The surface this binder covers is a mostly helical patch of the LTXXQ motif protein from Bacteroidota, where hydrophobic side chains lie among lysines and arginines. The binder is a small helical protein of 88 residues. Everything said here about binding, structures and outcomes alike, comes from computed predictions rather than measurement.

The target: MKRKLFILGLMIFTAMSLSAQLPKFMELSPEVRAKTHTEWMITTLKLNPNLSEKIYSINLQFAKEVEPVKSDEISKFKKIKIIRNADGERLKQFKTFMTPDQVETYIQKRKELFDEERKREKESAKN

The starting binder: EEEEEESSSEDKYFQLLLKKLFMGNIPGTADFVLMIVEAIILSEDPDVDEEEFEEELEEFLDDMGMSEEEQRRIRRRARRLRRRRRRR

Here is the predicted structure of the unmutated complex.
Amino acid sequence: MKRKLFILGLMIFTAMSLSAQLPKFMELSPEVRAKTHTEWMITTLKLNPNLSEKIYSINLQFAKEVEPVKSDEISKFKKIKIIRNADGERLKQFKTFMTPDQVETYIQKRKELFDEERKREKESAKN
Amino acid sequence: EEEEEESSSEDKYFQLLLKKLFMGNIPGTADFVLMIVEAIILSEDPDVDEEEFEEELEEFLDDMGMSEEEQRRIRRRARRLRRRRRRR
């Protein structure tokens, strides 16, 4: 079943690609999603790598809290509320050790990542 | 393929909104809140219970901190969009 550094390599590659496709992204475990986001944060914000475990723990909490969004049993309004509340908690935790400038940059970089991914998807989806 | 069950181009719009939210772009402005409401309306079955929808919408707008004026504006736009969808 599990074999390999091959599995580690696949997880990293998949995670970097998956930011482009939400449905497939949600099929990944919370652990994979949290690891991907943590690595992106460290790289993009040039954070000290010794923060990785703390940031991962916070991102894992977020990833687990949003898991109910997959269910068809909750309304779309509630899905939005769950994500908003989980992200608010995550930002509150980041603010305990990230500077205001780092937090502002993090938020800006998330927006840029989404806008770039959306442009790419639109160009690929020519009908 | 099995027929196009993909009434889901509207659902794709909601899924893109969820992706935006996952990436942390959740402004508290009335314009962004209206965008969320429109995405939900476009992704729902047009025959969804109108009273139940309005009740959930009211709770959502309160949770998002919309003023009474903002809520009235958003509800009006939502009703107009839902009416347009029923006419096809």

At the outset, the binder's first helix lies against target L22, I80, I83 and F114, while its second and third helices gather around target F77. Each design mutates the incumbent, the best binder so far, and is compared with it. Mutated positions always belong to the binder, and mutations carry forward only when a design becomes the incumbent.

## Design 1

We begin with K to R at position 20 and I to M at position 40. Predicted binding is weaker. In the incumbent, the first-helix lysine rests against target F114, and the second-helix isoleucine against target K76 and F77. The new design has no reliable placement, so we cannot tell which contact suffers.

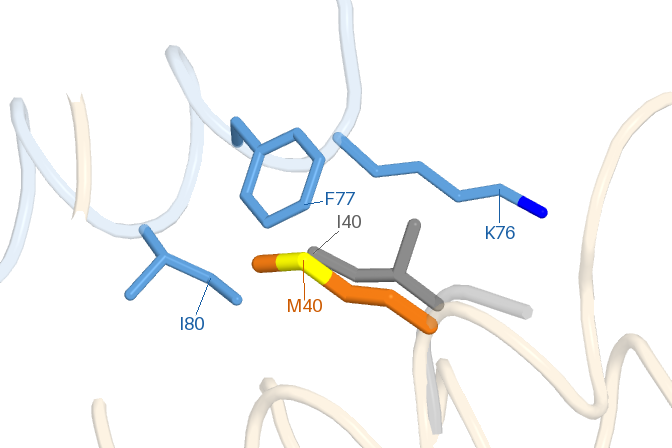
I to M at position 40 beside target K76, F77 and I80, with the old side chain gray, the new one orange and the target's residues blue. Throughout, dashed lines are the polar contacts of just the one model drawn; the discussion ignores those that don't recur across predictions.

## Design 2

Now take K to E at position 19 and I to D at position 26. Predicted binding is essentially unchanged. Position 19 gives up a salt bridge to target E121, a hydrogen bond to the target A20 backbone, and contact with target L22 and F114. Loop position 26 turns a nonpolar contact with target R84 into a salt bridge. Loss and gain may cancel, and the incumbent stays.

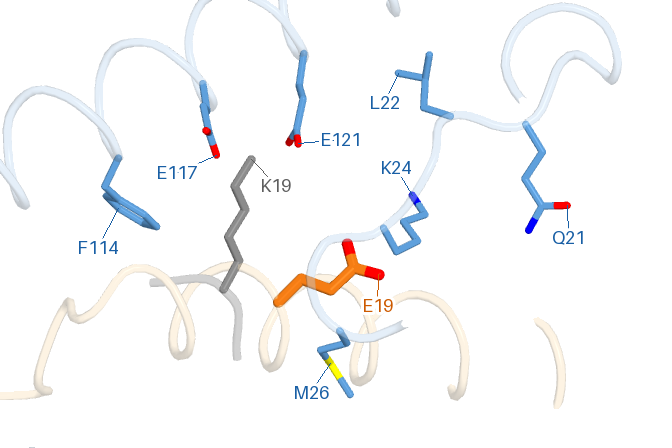
K to E at position 19, with target L22, K24, M26, F114 and E121.

## Design 3

Here we have L to K at position 17 and G to K at position 24. The pair is predicted to be very harmful. The leucine only grazes target I80, while the glycine, just past the first helix, makes a backbone hydrogen bond to target R110. That turn may need glycine's flexibility, but no dependable complex emerges to show it.

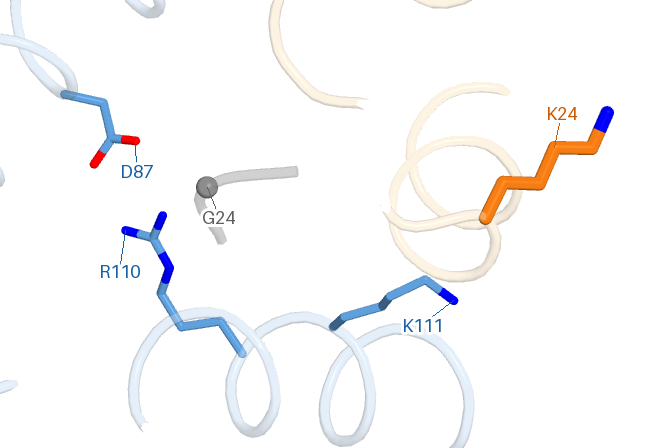
G to K at position 24, laid onto the earlier pose, near target D87, R110 and K111.

## Design 4

With Q to L at position 15 and S to I at position 43, the design is inferior by the score. The glutamine just brushes target L22, and the serine, ending the second helix, hydrogen-bonds to target K76. Isoleucine lacks serine's hydroxyl, a possible cost, though the new arrangement is too uncertain to read.

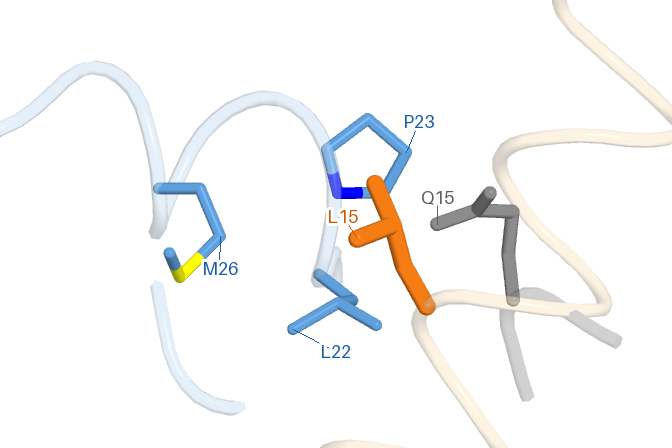
Q to L at position 15, laid onto the earlier pose, near target L22, P23 and M26.

## Design 5

In the third helix, we make E to D at position 56 and F to W at position 60. Predicted binding is greatly reduced. Both original residues lie against target F77; the glutamate also hydrogen-bonds to target S75, and the phenylalanine meets target I80. Shorter reach or extra bulk could spoil this fit, but the model finds no convincing placement.

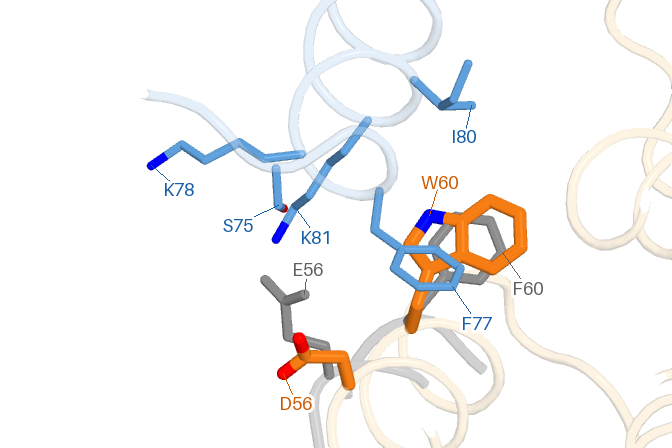
F to W at position 60 and E to D at position 56, with target S75, F77, I80 and K81.

## Design 6

Next come L to I at position 17 and K to M at position 19. Predicted binding is stronger, and this becomes the incumbent. Position 17 still skims target I80. Methionine loses the lysine's salt bridge and hydrogen bond but stays against target L22 and F114, neighbors that plausibly suit an uncharged chain. The first helix also picks up target L18 and S19, and the credit cannot be divided.

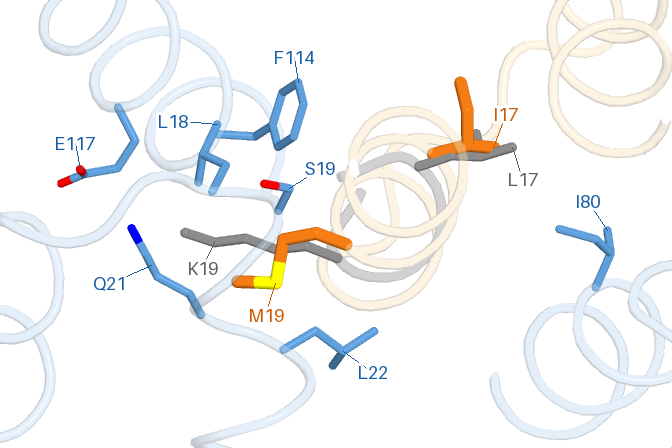
K to M at position 19 and L to I at position 17, with target L22, I80 and F114.

## Design 7

Consider M to A at position 23 and N to E at position 25. Together they are predicted to be helpful, giving a new incumbent. Alanine, ending the first helix, lets go of target L113 but retains target F114 and the backbone hydrogen bond to target R110. The loop glutamate lightly touches target K111, a complementary charge. The binder resettles, trading target L18 and S19 for Q21 and more of L22, perhaps because alanine leaves room.

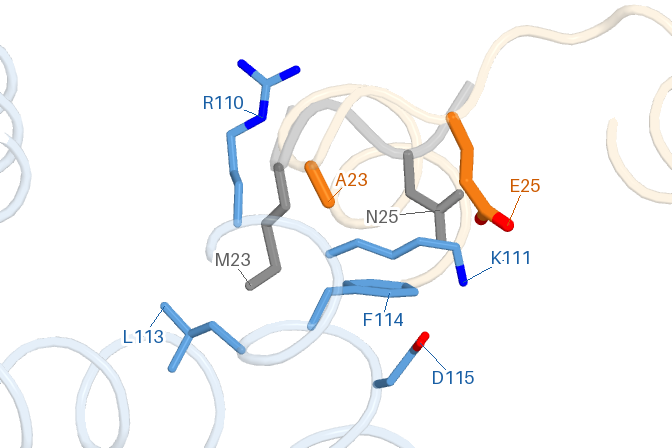
M to A at position 23 and N to E at position 25, with target R110, K111, L113 and F114.

## Design 8

For F to M at position 22 and E to L at position 44, predicted binding is much weaker. The first-helix phenylalanine sits among target F25, M26, F62, V66 and I83, and methionine keeps only F62, V66 and I83. Loop position 44 forfeits its salt bridge to target K76, and the binder moves. Either loss could matter.

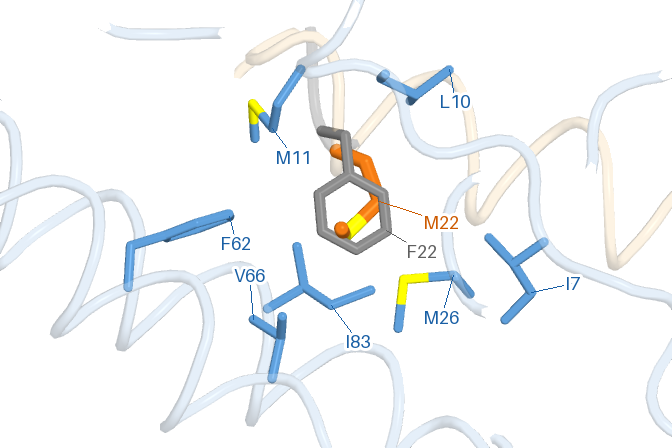
F to M at position 22, with target M26, F62, V66 and I83.

## Design 9

We pair D to E at position 11 with E to D at position 56. The result is far inferior by the score. Position 11, in the first helix, leaves target Q21 for a salt bridge with target K76. The shorter acid at 56 still meets target F77 but loses target S75, and binder L18 and M19 slip off target P23. A new salt bridge evidently guarantees nothing.

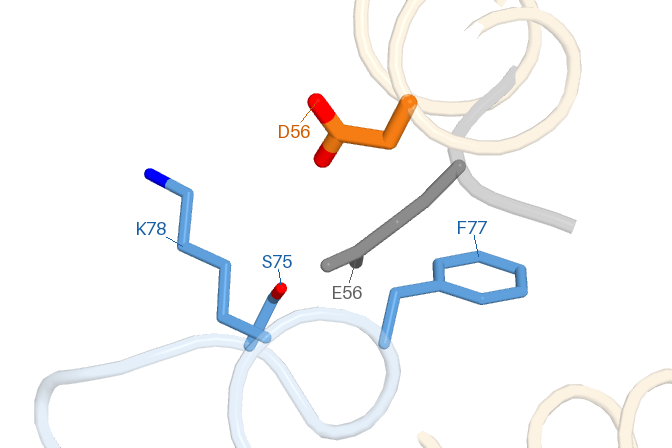
E to D at position 56, with target S75, F77 and K78.

## Design 10

This time K to G at position 20 accompanies E to D at position 56. Predicted binding falls sharply. Glycine gives up most of the contact with target F114 and may loosen the first helix. The hydrogen bond from position 56 to target S75 disappears again, and the binder slides off target P23.

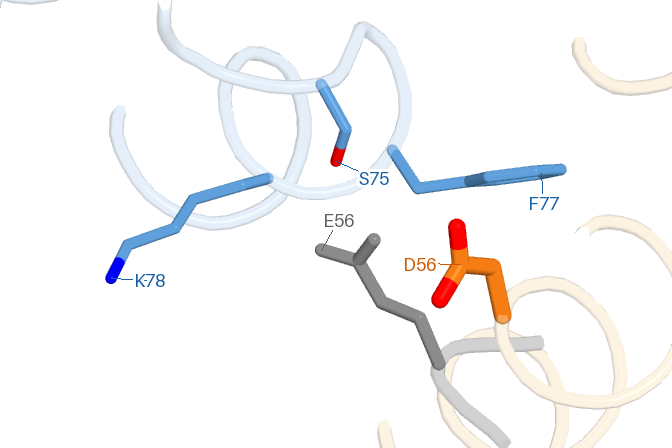
E to D at position 56, shown beside target S75, F77 and K78.

## Design 11

The mutations are G to E at position 24 and S to Q at position 43, and they are predicted to be very harmful. The incumbent's glycine lies lightly against target D87 and R110, while its serine meets target K76 and makes a backbone hydrogen bond to target Q21. Larger residues may crowd either site, but the model cannot place this binder with confidence.

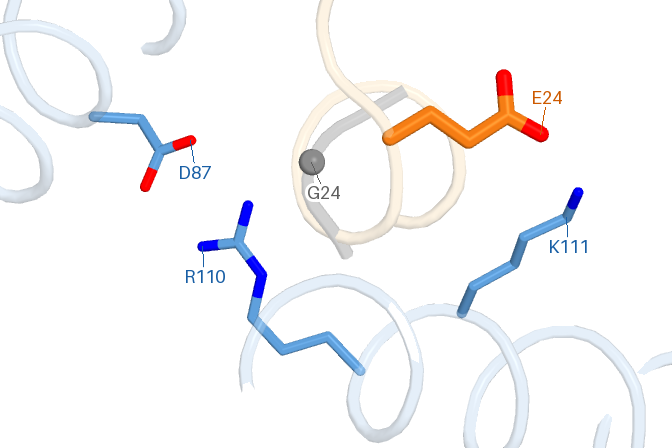
G to E at position 24, near target D87, R110 and K111.

## Design 12

Now G to W at position 24 joins S to Q at position 43. Predicted binding is again much weaker, with no trustworthy complex. Positive, negative and aromatic replacements have all fared badly beside target R110, which would fit a need for glycine. Each had a partner mutation, however, and the glutamine could explain both this result and the previous one.

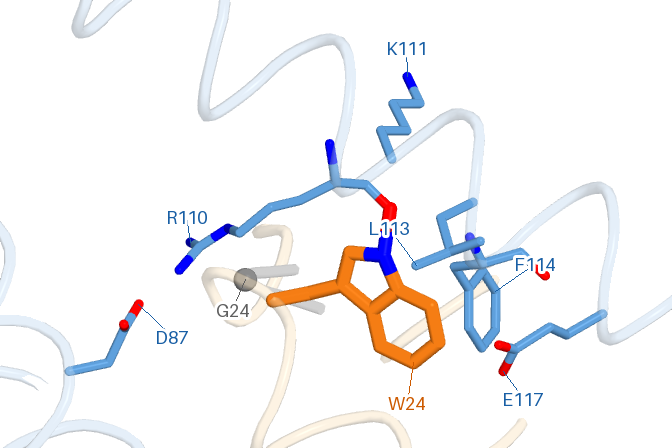
G to W at position 24, near target D87, R110, L113 and F114.

## Design 13

Take E to K at position 3 and F to Y at position 22. By the score, the design is far inferior. Position 3 stays clear of the target. Tyrosine meets target L22 and F62 but loses target F25, M26, V66 and I83. Burying a hydroxyl in this oily pocket is a likely cost, though an indirect effect of the charge reversal remains possible.

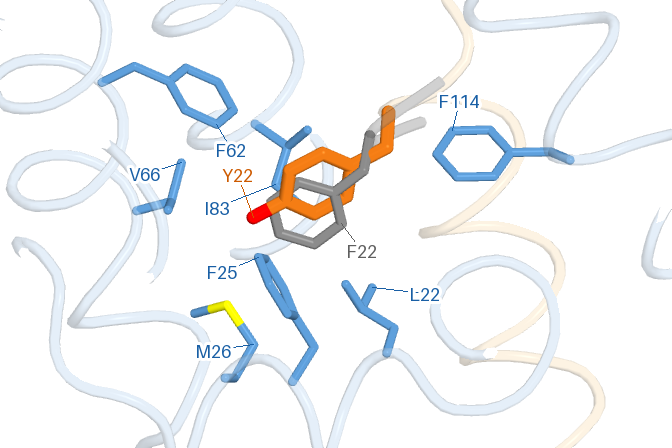
F to Y at position 22, among target L22, F25, M26, F62, V66 and I83.

## Design 14

We try L to F at position 16 and L to F at position 21, both in the first helix. Predicted binding is greatly reduced. Binder L16 only grazes target F114, whereas binder L21 nestles against target I80 and I83. The binder repositions and neither ring finds a lasting contact, suggesting that the added bulk does not fit.

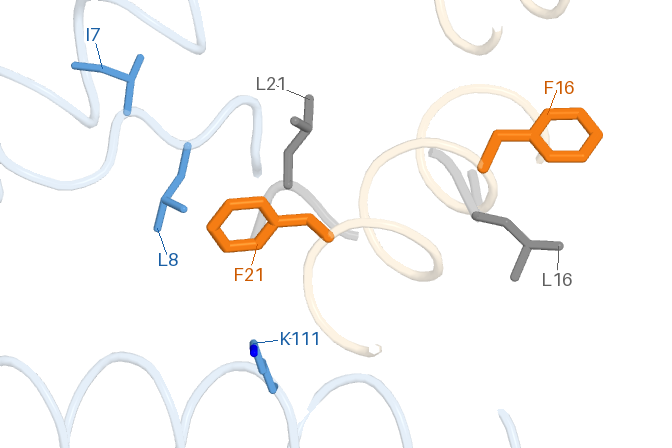
L to F at positions 21 and 16, with the old binder laid onto the new pose, near target I7, L8 and K111.

## Design 15

Here Q to D at position 15 comes with F to W at position 53. The combination is predicted to be strongly harmful. Aspartate still touches target L22 but loses the glutamine's hydrogen bond to that residue's backbone, and its contact with target Q21. Position 53, in the third helix, remains against target F77. The visible losses are along the first helix, although the tryptophan could contribute.

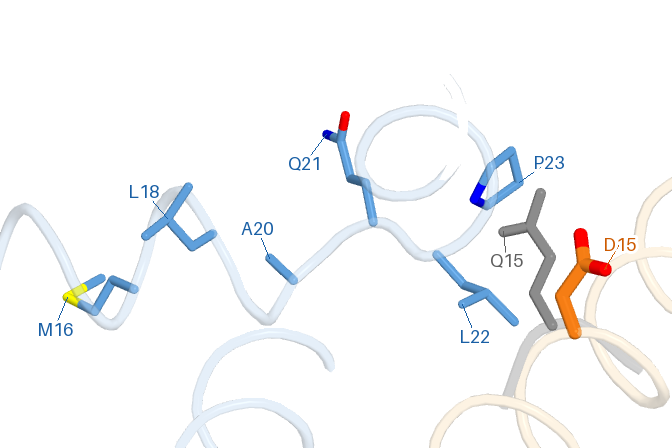
Q to D at position 15, with target A20, Q21, L22 and P23.

## Design 16

With L to E at position 16 and T to S at position 29, predicted binding is improved, and we have a new incumbent. The leucine's faint contact with target F114 goes, and neither the glutamate nor the loop serine holds on to the target. Binder D11 gains target A20, but the contacts do not really explain the improvement.

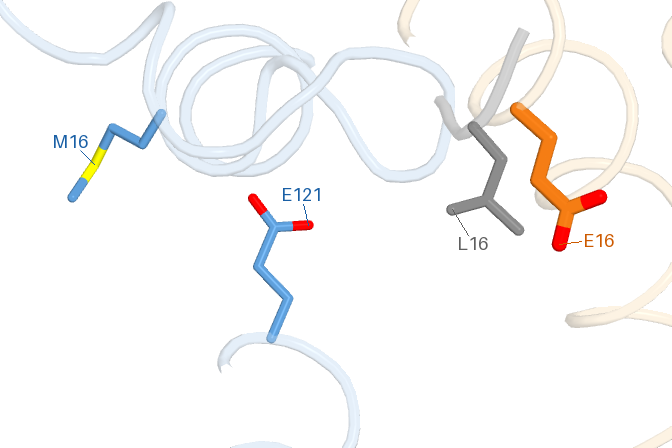
L to E at position 16, near target M16 and E121.

## Design 17

On this incumbent we repeat K to G at position 20 and E to D at position 56. Predicted binding is much weaker. The lysine now has no persistent target contact to lose, and glycine merely brushes target R118. Position 56 again loses target S75. That recurring loss suggests glutamate's reach matters, though glycine could also weaken the helix.

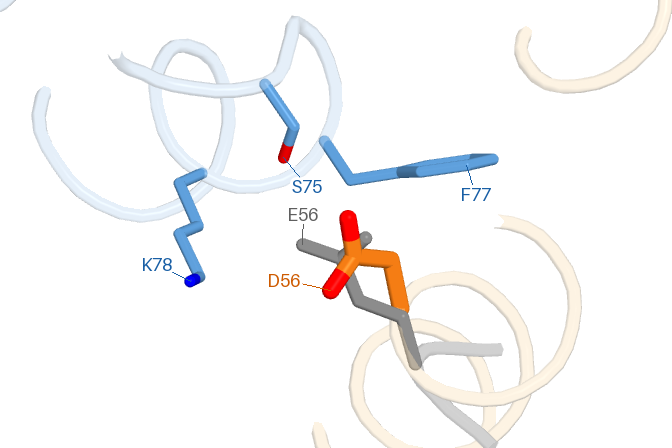
E to D at position 56, alongside target S75, F77 and K78.

## Design 18

Next are F to Q at position 22 and E to D at position 25. This design is far inferior by the score. Of the phenylalanine's hydrophobic partners, polar glutamine keeps only target I83. Aspartate still touches target K111, but without the salt bridge that glutamate makes in the incumbent. Both losses may contribute.

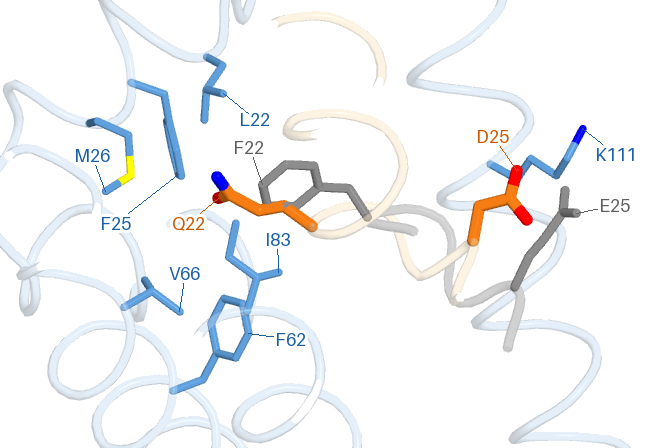
F to Q at position 22 and E to D at position 25, with target F62, V66, I83 and K111.

## Design 19

Consider Q to F at position 15 and F to V at position 22. Predicted binding drops steeply. The ring at 15 lies against target L22, P23 and M26, but gives up target Q21 and a hydrogen bond to target E121. Valine, presumably too short to fill the pocket, has only a backbone hydrogen bond to target R110.

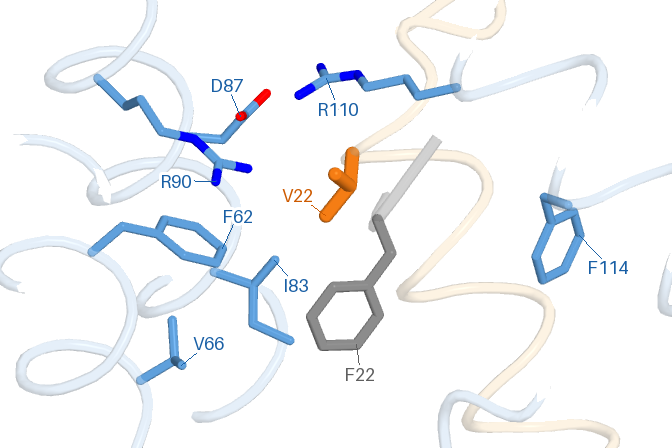
F to V at position 22, with target F62, V66, I83, R110 and F114.

## What this target wants

The best overall is design 16, which accumulates the mutations of designs 6, 7 and 16. Its predicted binding is much stronger than the starting binder's, and its interface is modelled with confidence.

Its sequence: EEEEEESSSEDKYFQEILMKLFAGEIPGSADFVLMIVEAIILSEDPDVDEEEFEEELEEFLDDMGMSEEEQRRIRRRARRLRRRRRRR

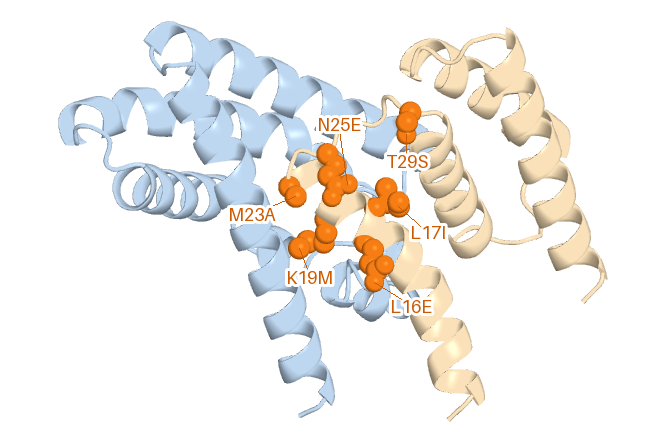
The whole final complex, with the target pale blue, the binder pale orange, and side chains that differ from the start as orange spheres.

Because mutations come in pairs, lessons about single positions are inferences. The predictions favor a hydrophobic first helix, centered on binder F22 in the pocket lined by target F25, M26, F62, V66 and I83. Every design replacing that phenylalanine fares far worse. Around it, they favor binder F14 and L21 against target I80, binder L18 against target P23, and binder M19 and a small A23 against target F114. A second hydrophobic cluster, binder I40, F53, L57 and F60, surrounds target F77.

At the edges, the predictions favor polar side chains of the proper length: binder Q15 reaching target E121, and binder E56 reaching target S75. Acids at binder positions 25, 44 and 63 meet target K111, K76 and K81. They also favor keeping binder G24 and a small serine at position 43.

The changes they disfavor are shortening the glutamate at 56, enlarging the hydrophobic residues at 21, 53 and 60, putting glycine at 20 within the helix, and making position 22 smaller or more polar.